A loop phenylalanine marks this site on human C2 domain-containing protein 3 (C2CD3): a tryptophan from each chain of the starting antibody rests against it.

Target: SSGLLDVGLRYRRSPRTAEGVLAARTVSISVQIIRACGLQAAAKALAEREPALQFSATVGVNASVTTHLSFLPQGEQRRTHPVACSFCPEFSHHVEFTCNLVTQHCSGEACFLAELLEFAEVIFAVYHENTKSASDIISIESCKEYLLGVVKVPTKELLIKRSGITGWY

Starting antibody Fv: VH: QVQLVQPGAEVKKPGTSVKLSCKASGYTFTDYYMHWVRQAPGQGLEWIGQINPSGGWTNYNQKFKGRATLTVDKSTSTAYMELSSLRSEDTAVYYCARVPWGYYLFGAFDIWGQGTLLTVSS VL: DIVMTQSPDSLAMSLGERVTLNCKASQSVSSYVSWYQQKPGQSPKLLIYGASNRATGVPDRFSGSGSATDFTLTISSVQAEDVADYHCQQYNNWPYTFGQGTKLEIK

Predicted complex (target, then binder):
Amino acid sequence: SSGLLDVGLRYRRSPRTAEGVLAARTVSISVQIIRACGLQAAAKALAEREPALQFSATVGVNASVTTHLSFLPQGEQRRTHPVACSFCPEFSHHVEFTCNLVTQHCSGEACFLAELLEFAEVIFAVYHENTKSASDIISIESCKEYLLGVVKVPTKELLIKRSGITGWY
Amino acid sequence: QVQLVQPGAEVKKPGTSVKLSCKASGYTFTDYYMHWVRQAPGQGLEWIGQINPSGGWTNYNQKFKGRATLTVDKSTSTAYMELSSLRSEDTAVYYCARVPWGYYLFGAFDIWGQGTLLTVSS
Amino acid sequence: DIVMTQSPDSLAMSLGERVTLNCKASQSVSSYVSWYQQKPGQSPKLLIYGASNRATGVPDRFSGSGSATDFTLTISSVQAEDVADYHCQQYNNWPYTFGQGTKLEIK
């Protein structure tokens, strides 16, 4: 593959808590986005795909990573700060998703988090952030994120491995 | 080049079921979520649900109370929406739509099918 | 469910006029709002995403602004081809919801 992302995932059942609109019990899913490497090919592909960007693929990318749990809505996604000018960025980023054990009434049936995790994924999207100067007021609104790659990590192993999932993907 | 192709029309009687198709081309089908949205005549747009073609995970608008079922066939790059126990108020144009990747884009529909007009009448 | 309320319901404008369409969310949706143009007999077309970002191929006369609950779509100089229904949509939380639409006509 053209690059790798070093991540860790953990699943912990929280002690009983009295959360507002949440059920009596919650679960914490911890995601670590440690670093990436091997982004040279993705950068070269981006430069070829977006020639108007005039991006130099030899200097590195301004990498950031978004994290999305497939069973959570869009508003719950998380994003690292960008790491400038690197093919091997170090993020050392930690995010935590608090999830309900509350029944979802899909088709009128109860649905536990474990059933969701059986088929779910954590999705990491790696972007180059175009950080062009804002010296021209007209160009300020033209800053865009350019996709470098997507990594999908199935969550079903969290049901089995109490120490979590870690590794390069 | 990227397109979603749907049949133009279906006519069904109340109490029956329909299975609507949406064929994707011009992109890697399993990389993007597929959504379904309907529009009754003269009305606004209404979200039905979503499917991740890679793992098959679905999420539905509760309004459809288990009447809607989303599936995919990866080998033909085709998404399906089955709607059961049809009522006359289900008469609408049904669209499939793709969600692109992007921090602010993820959840917006960048490519829409042309829609299938479902008419439910006796 | 998050209710998206558009205003006005319809309007008629002269060519070259500036048009402002409003969309109000019943609770905060951050900046997760998109706008669609739907010409008669056609499927919707994405204009704006993330409240203020133009989709690829959308003319510069279209712009969006807002955050949290109040959003606007502005057409700086209306053209004949802009006759359409315009819909806002939130995607901050499920279910995704749309406004009822605003119909734009010339004259």

Every structure and change in binding here is predicted, not measured. HC and LC mark the antibody's heavy and light chains, each numbered sequentially; unprefixed residues belong to the target. Each step mutates the best design so far, the baseline.

## Step 1: Tryptophans and serines

Q: What do HC S54W, HC Y104W, HC F106S and LC Y91S do?

A: Predicted affinity is lower, so the baseline stands. HC F106 originally lies against H68 and Q74, and serine may be too small to replace it. The mutant has no reliable pose to test that explanation.

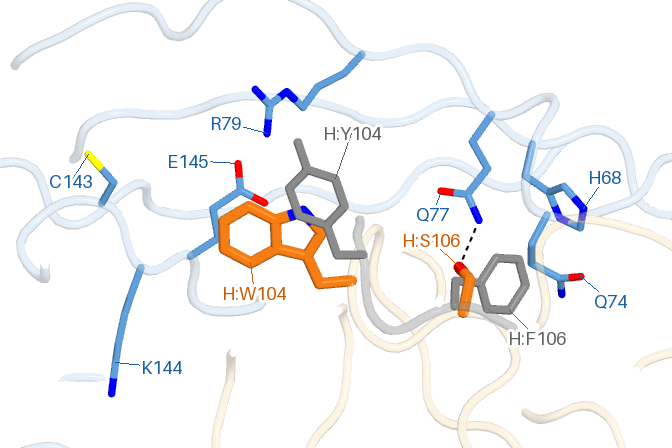
HC F106S and HC Y104W near H68, Q74 and R79, with old side chains gray, new ones orange and target residues blue. Here and below, any dashes link polar atoms that lie close in one sampled model; the text follows the consensus of the predictions, so the two can differ.

## Step 2: Aromatics and small hydroxyls

Q: How about HC T30Y, HC Y104W, HC F106T and LC N92S?

A: They are predicted to be harmful and are dropped. The pose is again uncertain. Both steps remove the HC F106 ring and introduce HC W104, so either change could contribute.

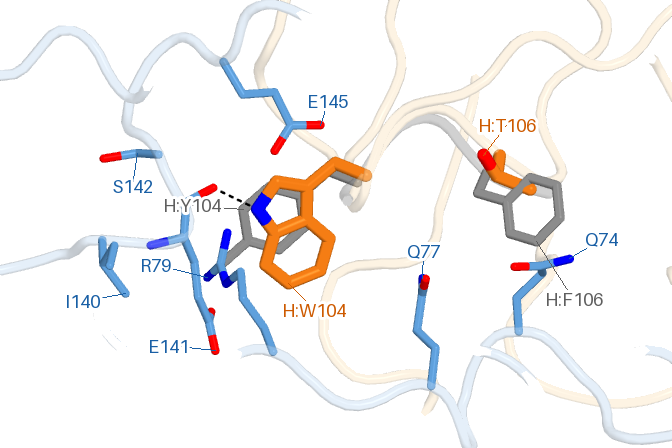
HC Y104W and HC F106T, with Q74, R79 and E145.

## Step 3: Across the heavy chain

Q: What follows from HC W57Y, HC N59K, HC K65Q, HC W101Y and HC Y103M?

A: Predicted affinity is far higher, and this becomes the baseline. HC Y57 retains the S70 and F71 contacts, while HC Y101 keeps I123 and V150 and exchanges L147 for K152. Smaller rings apparently suffice.

Flexible HC M103 adds contact with Y127 and a backbone hydrogen bond to Q74. Framework residue HC Q65 now bonds to the S107 backbone, whereas HC K59 only grazes C106. No single mutation can claim the gain.

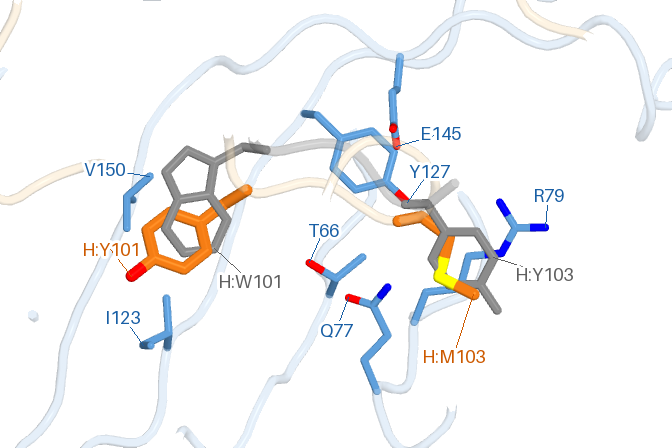
HC Y103M and HC W101Y, with T66, R79, I123, Y127 and V150.

## Step 4: CDR-H2 and CDR-L3

Q: How do HC G55Y, HC Y57H and LC W94I fare?

A: The design is predicted to bind more weakly and is set aside. LC W94 covers F71, L72 and P73, but isoleucine merely brushes S70. In a shifted pose, HC H57 leaves S70 and F71 and joins HC Y55 against E121 and P154. Uncovering the hydrophobic loop probably outweighs these new contacts.

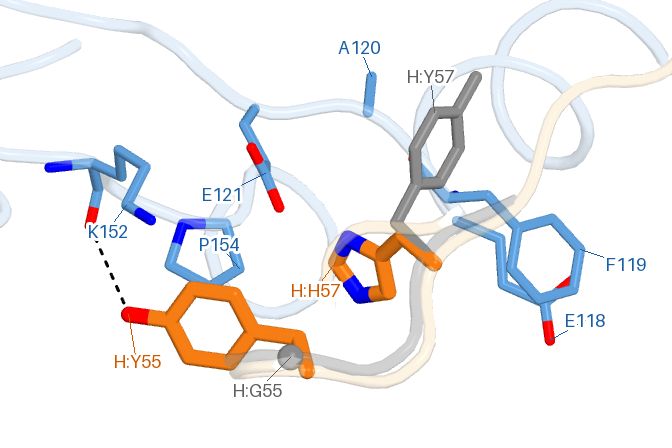
HC Y57H and HC G55Y near F119, E121 and P154, with the old binder overlaid on the new pose.

## Step 5: Alanine, isoleucine and lysine

Q: What about HC T58A, HC M103I and LC Y49K?

A: They are expected to reduce affinity and are not kept. The pose moves, and HC I103 retains only Y127, losing the backbone bonds to Q74, Q77 and E145. Branching beside the backbone may fit poorly here. The other two positions make little contact before or after.

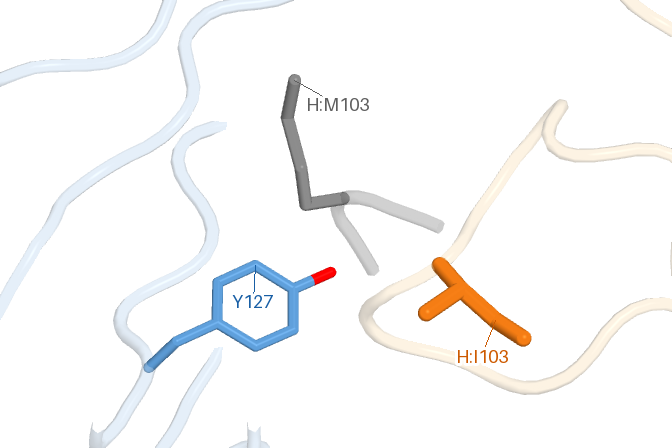
HC M103I beside Y127, with the old binder overlaid on the new pose.

## Step 6: Both CDR3 loops

Q: What happens with HC M103Y, LC N92Y and LC N93R?

A: The design is predicted to bind more tightly, and all three carry forward. LC Y92 keeps its backbone bond to G75 and adds packing there; glycine leaves room for a ring. HC Y103 gains R78 but loses Y127 and the Q74 bond, while LC R93 loosens contact with P73. Some of these mutations may simply be passengers.

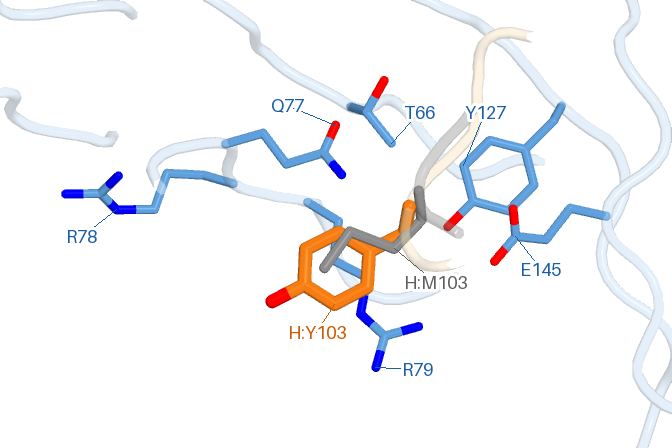
HC M103Y, with T66, Q77, R78 and R79.

## Step 7: Moving arginines

Q: What is the effect of HC Q50R, HC Y104R and LC R93N?

A: Predicted affinity is far lower, leaving the baseline unchanged. HC Q50 has no stable target contact, and a bulky, charged replacement might disturb neighboring loops. Without a dependable mutant pose, that remains a guess.

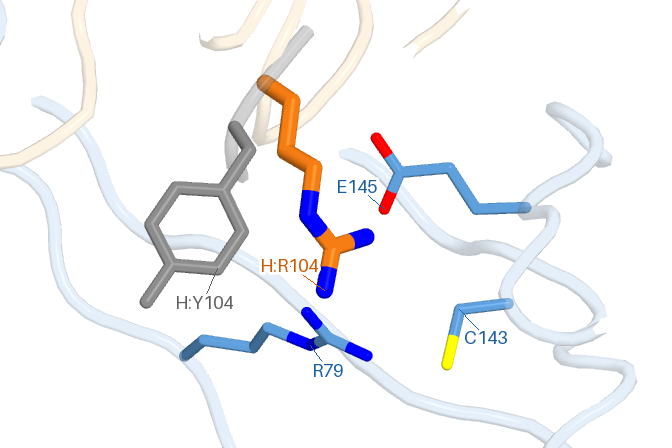
HC Y104R, with R79, C143 and E145.

## Step 8: Threonine and glutamate

Q: Do HC Y103T and LC T56E change anything?

A: They are predicted to be slightly harmful and are dropped. HC T103 preserves the backbone bonds and adds hydrogen bonds to R79 and E145, perhaps partly offsetting lost packing on T66, Q77 and R78. The pose shifts, and LC E56 only skims S142.

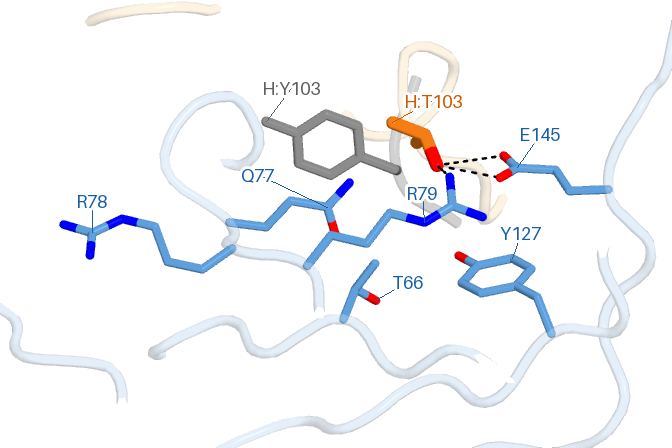
HC Y103T, with T66, Q77, R79 and E145.

## Step 9: Three tyrosines

Q: How does the design take HC Y33T, HC Y101F and LC Y32N?

A: It is predicted to bind more weakly, so the tyrosines stay. HC T33 loses light contacts with H68, S70 and I123, and HC F101 holds I123 but releases A125 and V150. LC N32 settles against Q74 in the altered pose. Thinner coverage of the hydrophobic strands is a plausible cause.

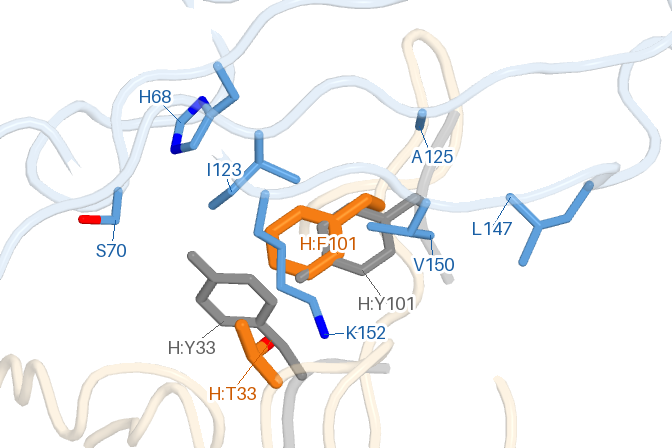
HC Y101F and HC Y33T, with H68, I123, A125 and V150.

## Step 10: Arginine, histidine and asparagine

Q: What comes of HC Y104R, LC N53H and LC R93N?

A: Together they are expected to enhance affinity, and they enter the baseline. HC R104 keeps the backbone bond to E145, adding a salt bridge to E129 and a hydrogen bond to the C143 backbone. Its long, positive side chain seems suited to this acidic patch. LC H53 rests more fully on C143, and LC N93 regains P73.

Two of these mutations also appear in step 7, suggesting that the trouble there is HC Q50R, although LC N53H differs too.

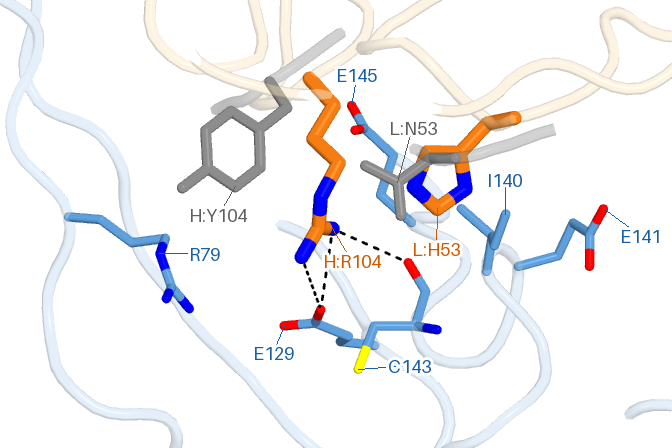
HC Y104R and LC N53H, with E129, C143 and E145.

## Step 11: Larger side chains

Q: Where do HC Y103W and LC N93Q lead?

A: Predicted affinity is lower, and neither is kept. Tryptophan reproduces tyrosine's contacts, so those do not explain it. The longer LC Q93 scarcely reaches P73, and the bonds from HC S54 to K152 and HC L105 to E145 disappear, which may outweigh gains elsewhere.

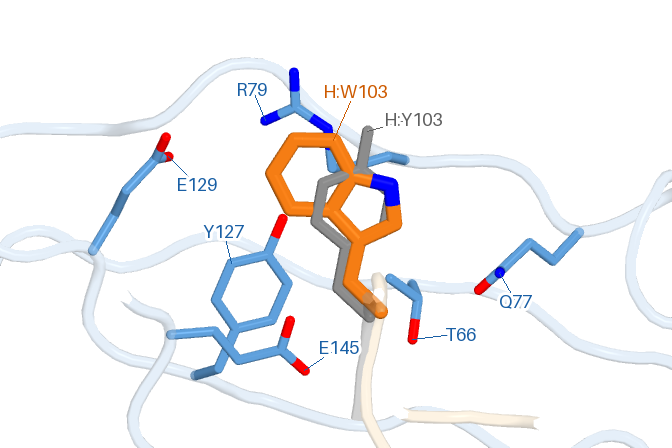
HC Y103W, with T66, R79 and Y127.

## Step 12: Both CDR2 loops

Q: What do HC Y57W, LC H53Y and LC T56E bring?

A: They are predicted to be harmless but no help, so the baseline holds. HC W57 keeps F71 but loses S70, and LC Y53 still meets C143. LC E56 gains a salt bridge to K144 but approaches negatively charged E50, effects that may cancel.

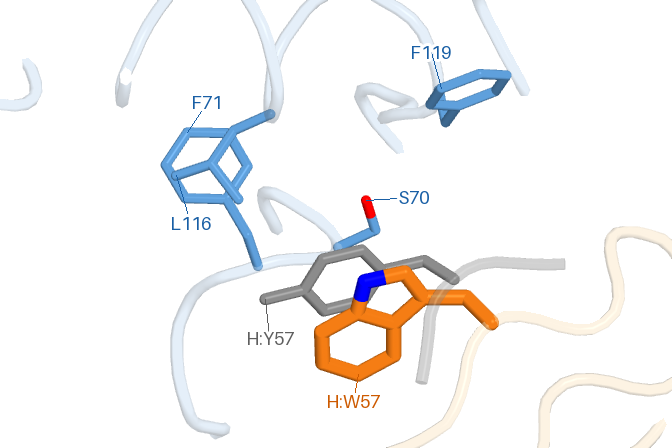
HC Y57W, with S70, F71, L116 and F119.

## Step 13: Exchanging rings

Q: And HC Y103F with LC H53Y?

A: The pair is expected to reduce affinity slightly and is left out. HC F103 still touches T66, R79 and Y127, and LC Y53 still touches C143. The contacts leave this small difference unexplained.

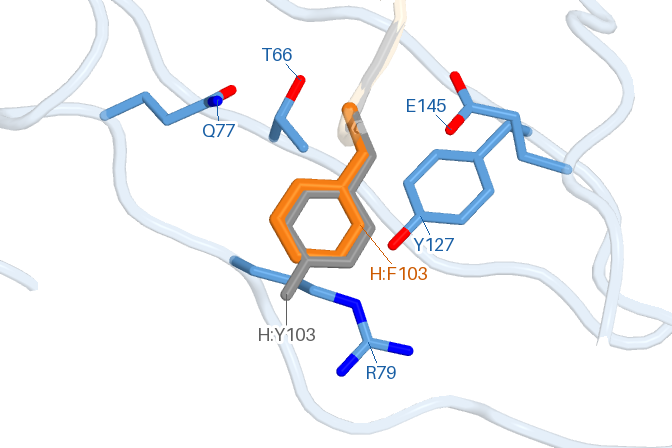
HC Y103F, with T66, R79 and Y127.

## Step 14: Histidine and tyrosine

Q: What if LC H53Y accompanies LC Y92H?

A: Predicted affinity is about the same, and the baseline is retained. LC H92 preserves both the bond and the packing with G75, while LC Y53 adds I140 to C143. Either ring appears acceptable at both positions.

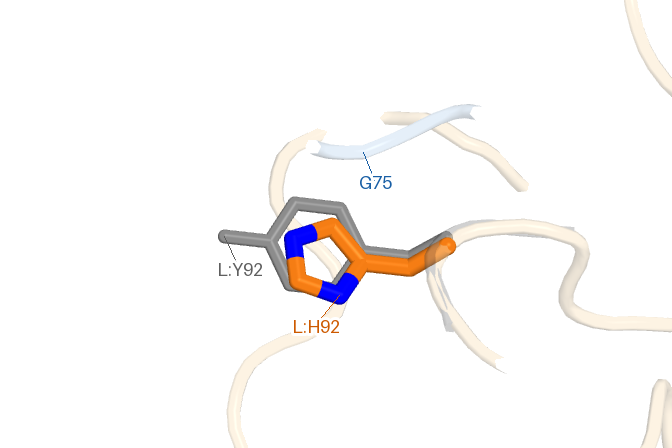
LC Y92H beside G75.

## What the target wants

The best design comes from step 10 and is predicted to bind far more tightly than the start. It carries HC W57Y, HC N59K, HC K65Q, HC W101Y, HC Y104R, LC N53H and LC N92Y.

Final design: VH: QVQLVQPGAEVKKPGTSVKLSCKASGYTFTDYYMHWVRQAPGQGLEWIGQINPSGGYTKYNQKFQGRATLTVDKSTSTAYMELSSLRSEDTAVYYCARVPYGYRLFGAFDIWGQGTLLTVSS VL: DIVMTQSPDSLAMSLGERVTLNCKASQSVSSYVSWYQQKPGQSPKLLIYGASHRATGVPDRFSGSGSATDFTLTISSVQAEDVADYHCQQYYNWPYTFGQGTKLEIK

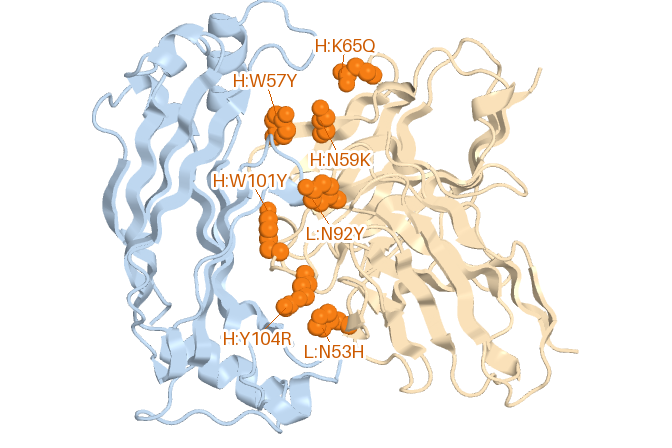
The final complex, with the target pale blue, the binder pale orange and side chains that differ from the start as orange spheres.

The predictions favor aromatic coverage: HC Y101 on I123 and V150, HC Y33 and HC F106 on H68, HC Y57 and LC W94 around F71, and rings at LC 53 and LC 92. HC 103 accommodates tyrosine or methionine, with its backbone bonded to Q77 and E145. Among polar residues, they favor HC R104 facing E129, HC N52 and HC S54 bonding to E121, and compact LC N93 beside P73.

Because mutations arrive in groups, the warnings are tentative. The predictions argue against replacing the rings at HC 33, HC 106 or LC 94 with smaller side chains, placing isoleucine or threonine at HC 103, and putting arginine at HC 50.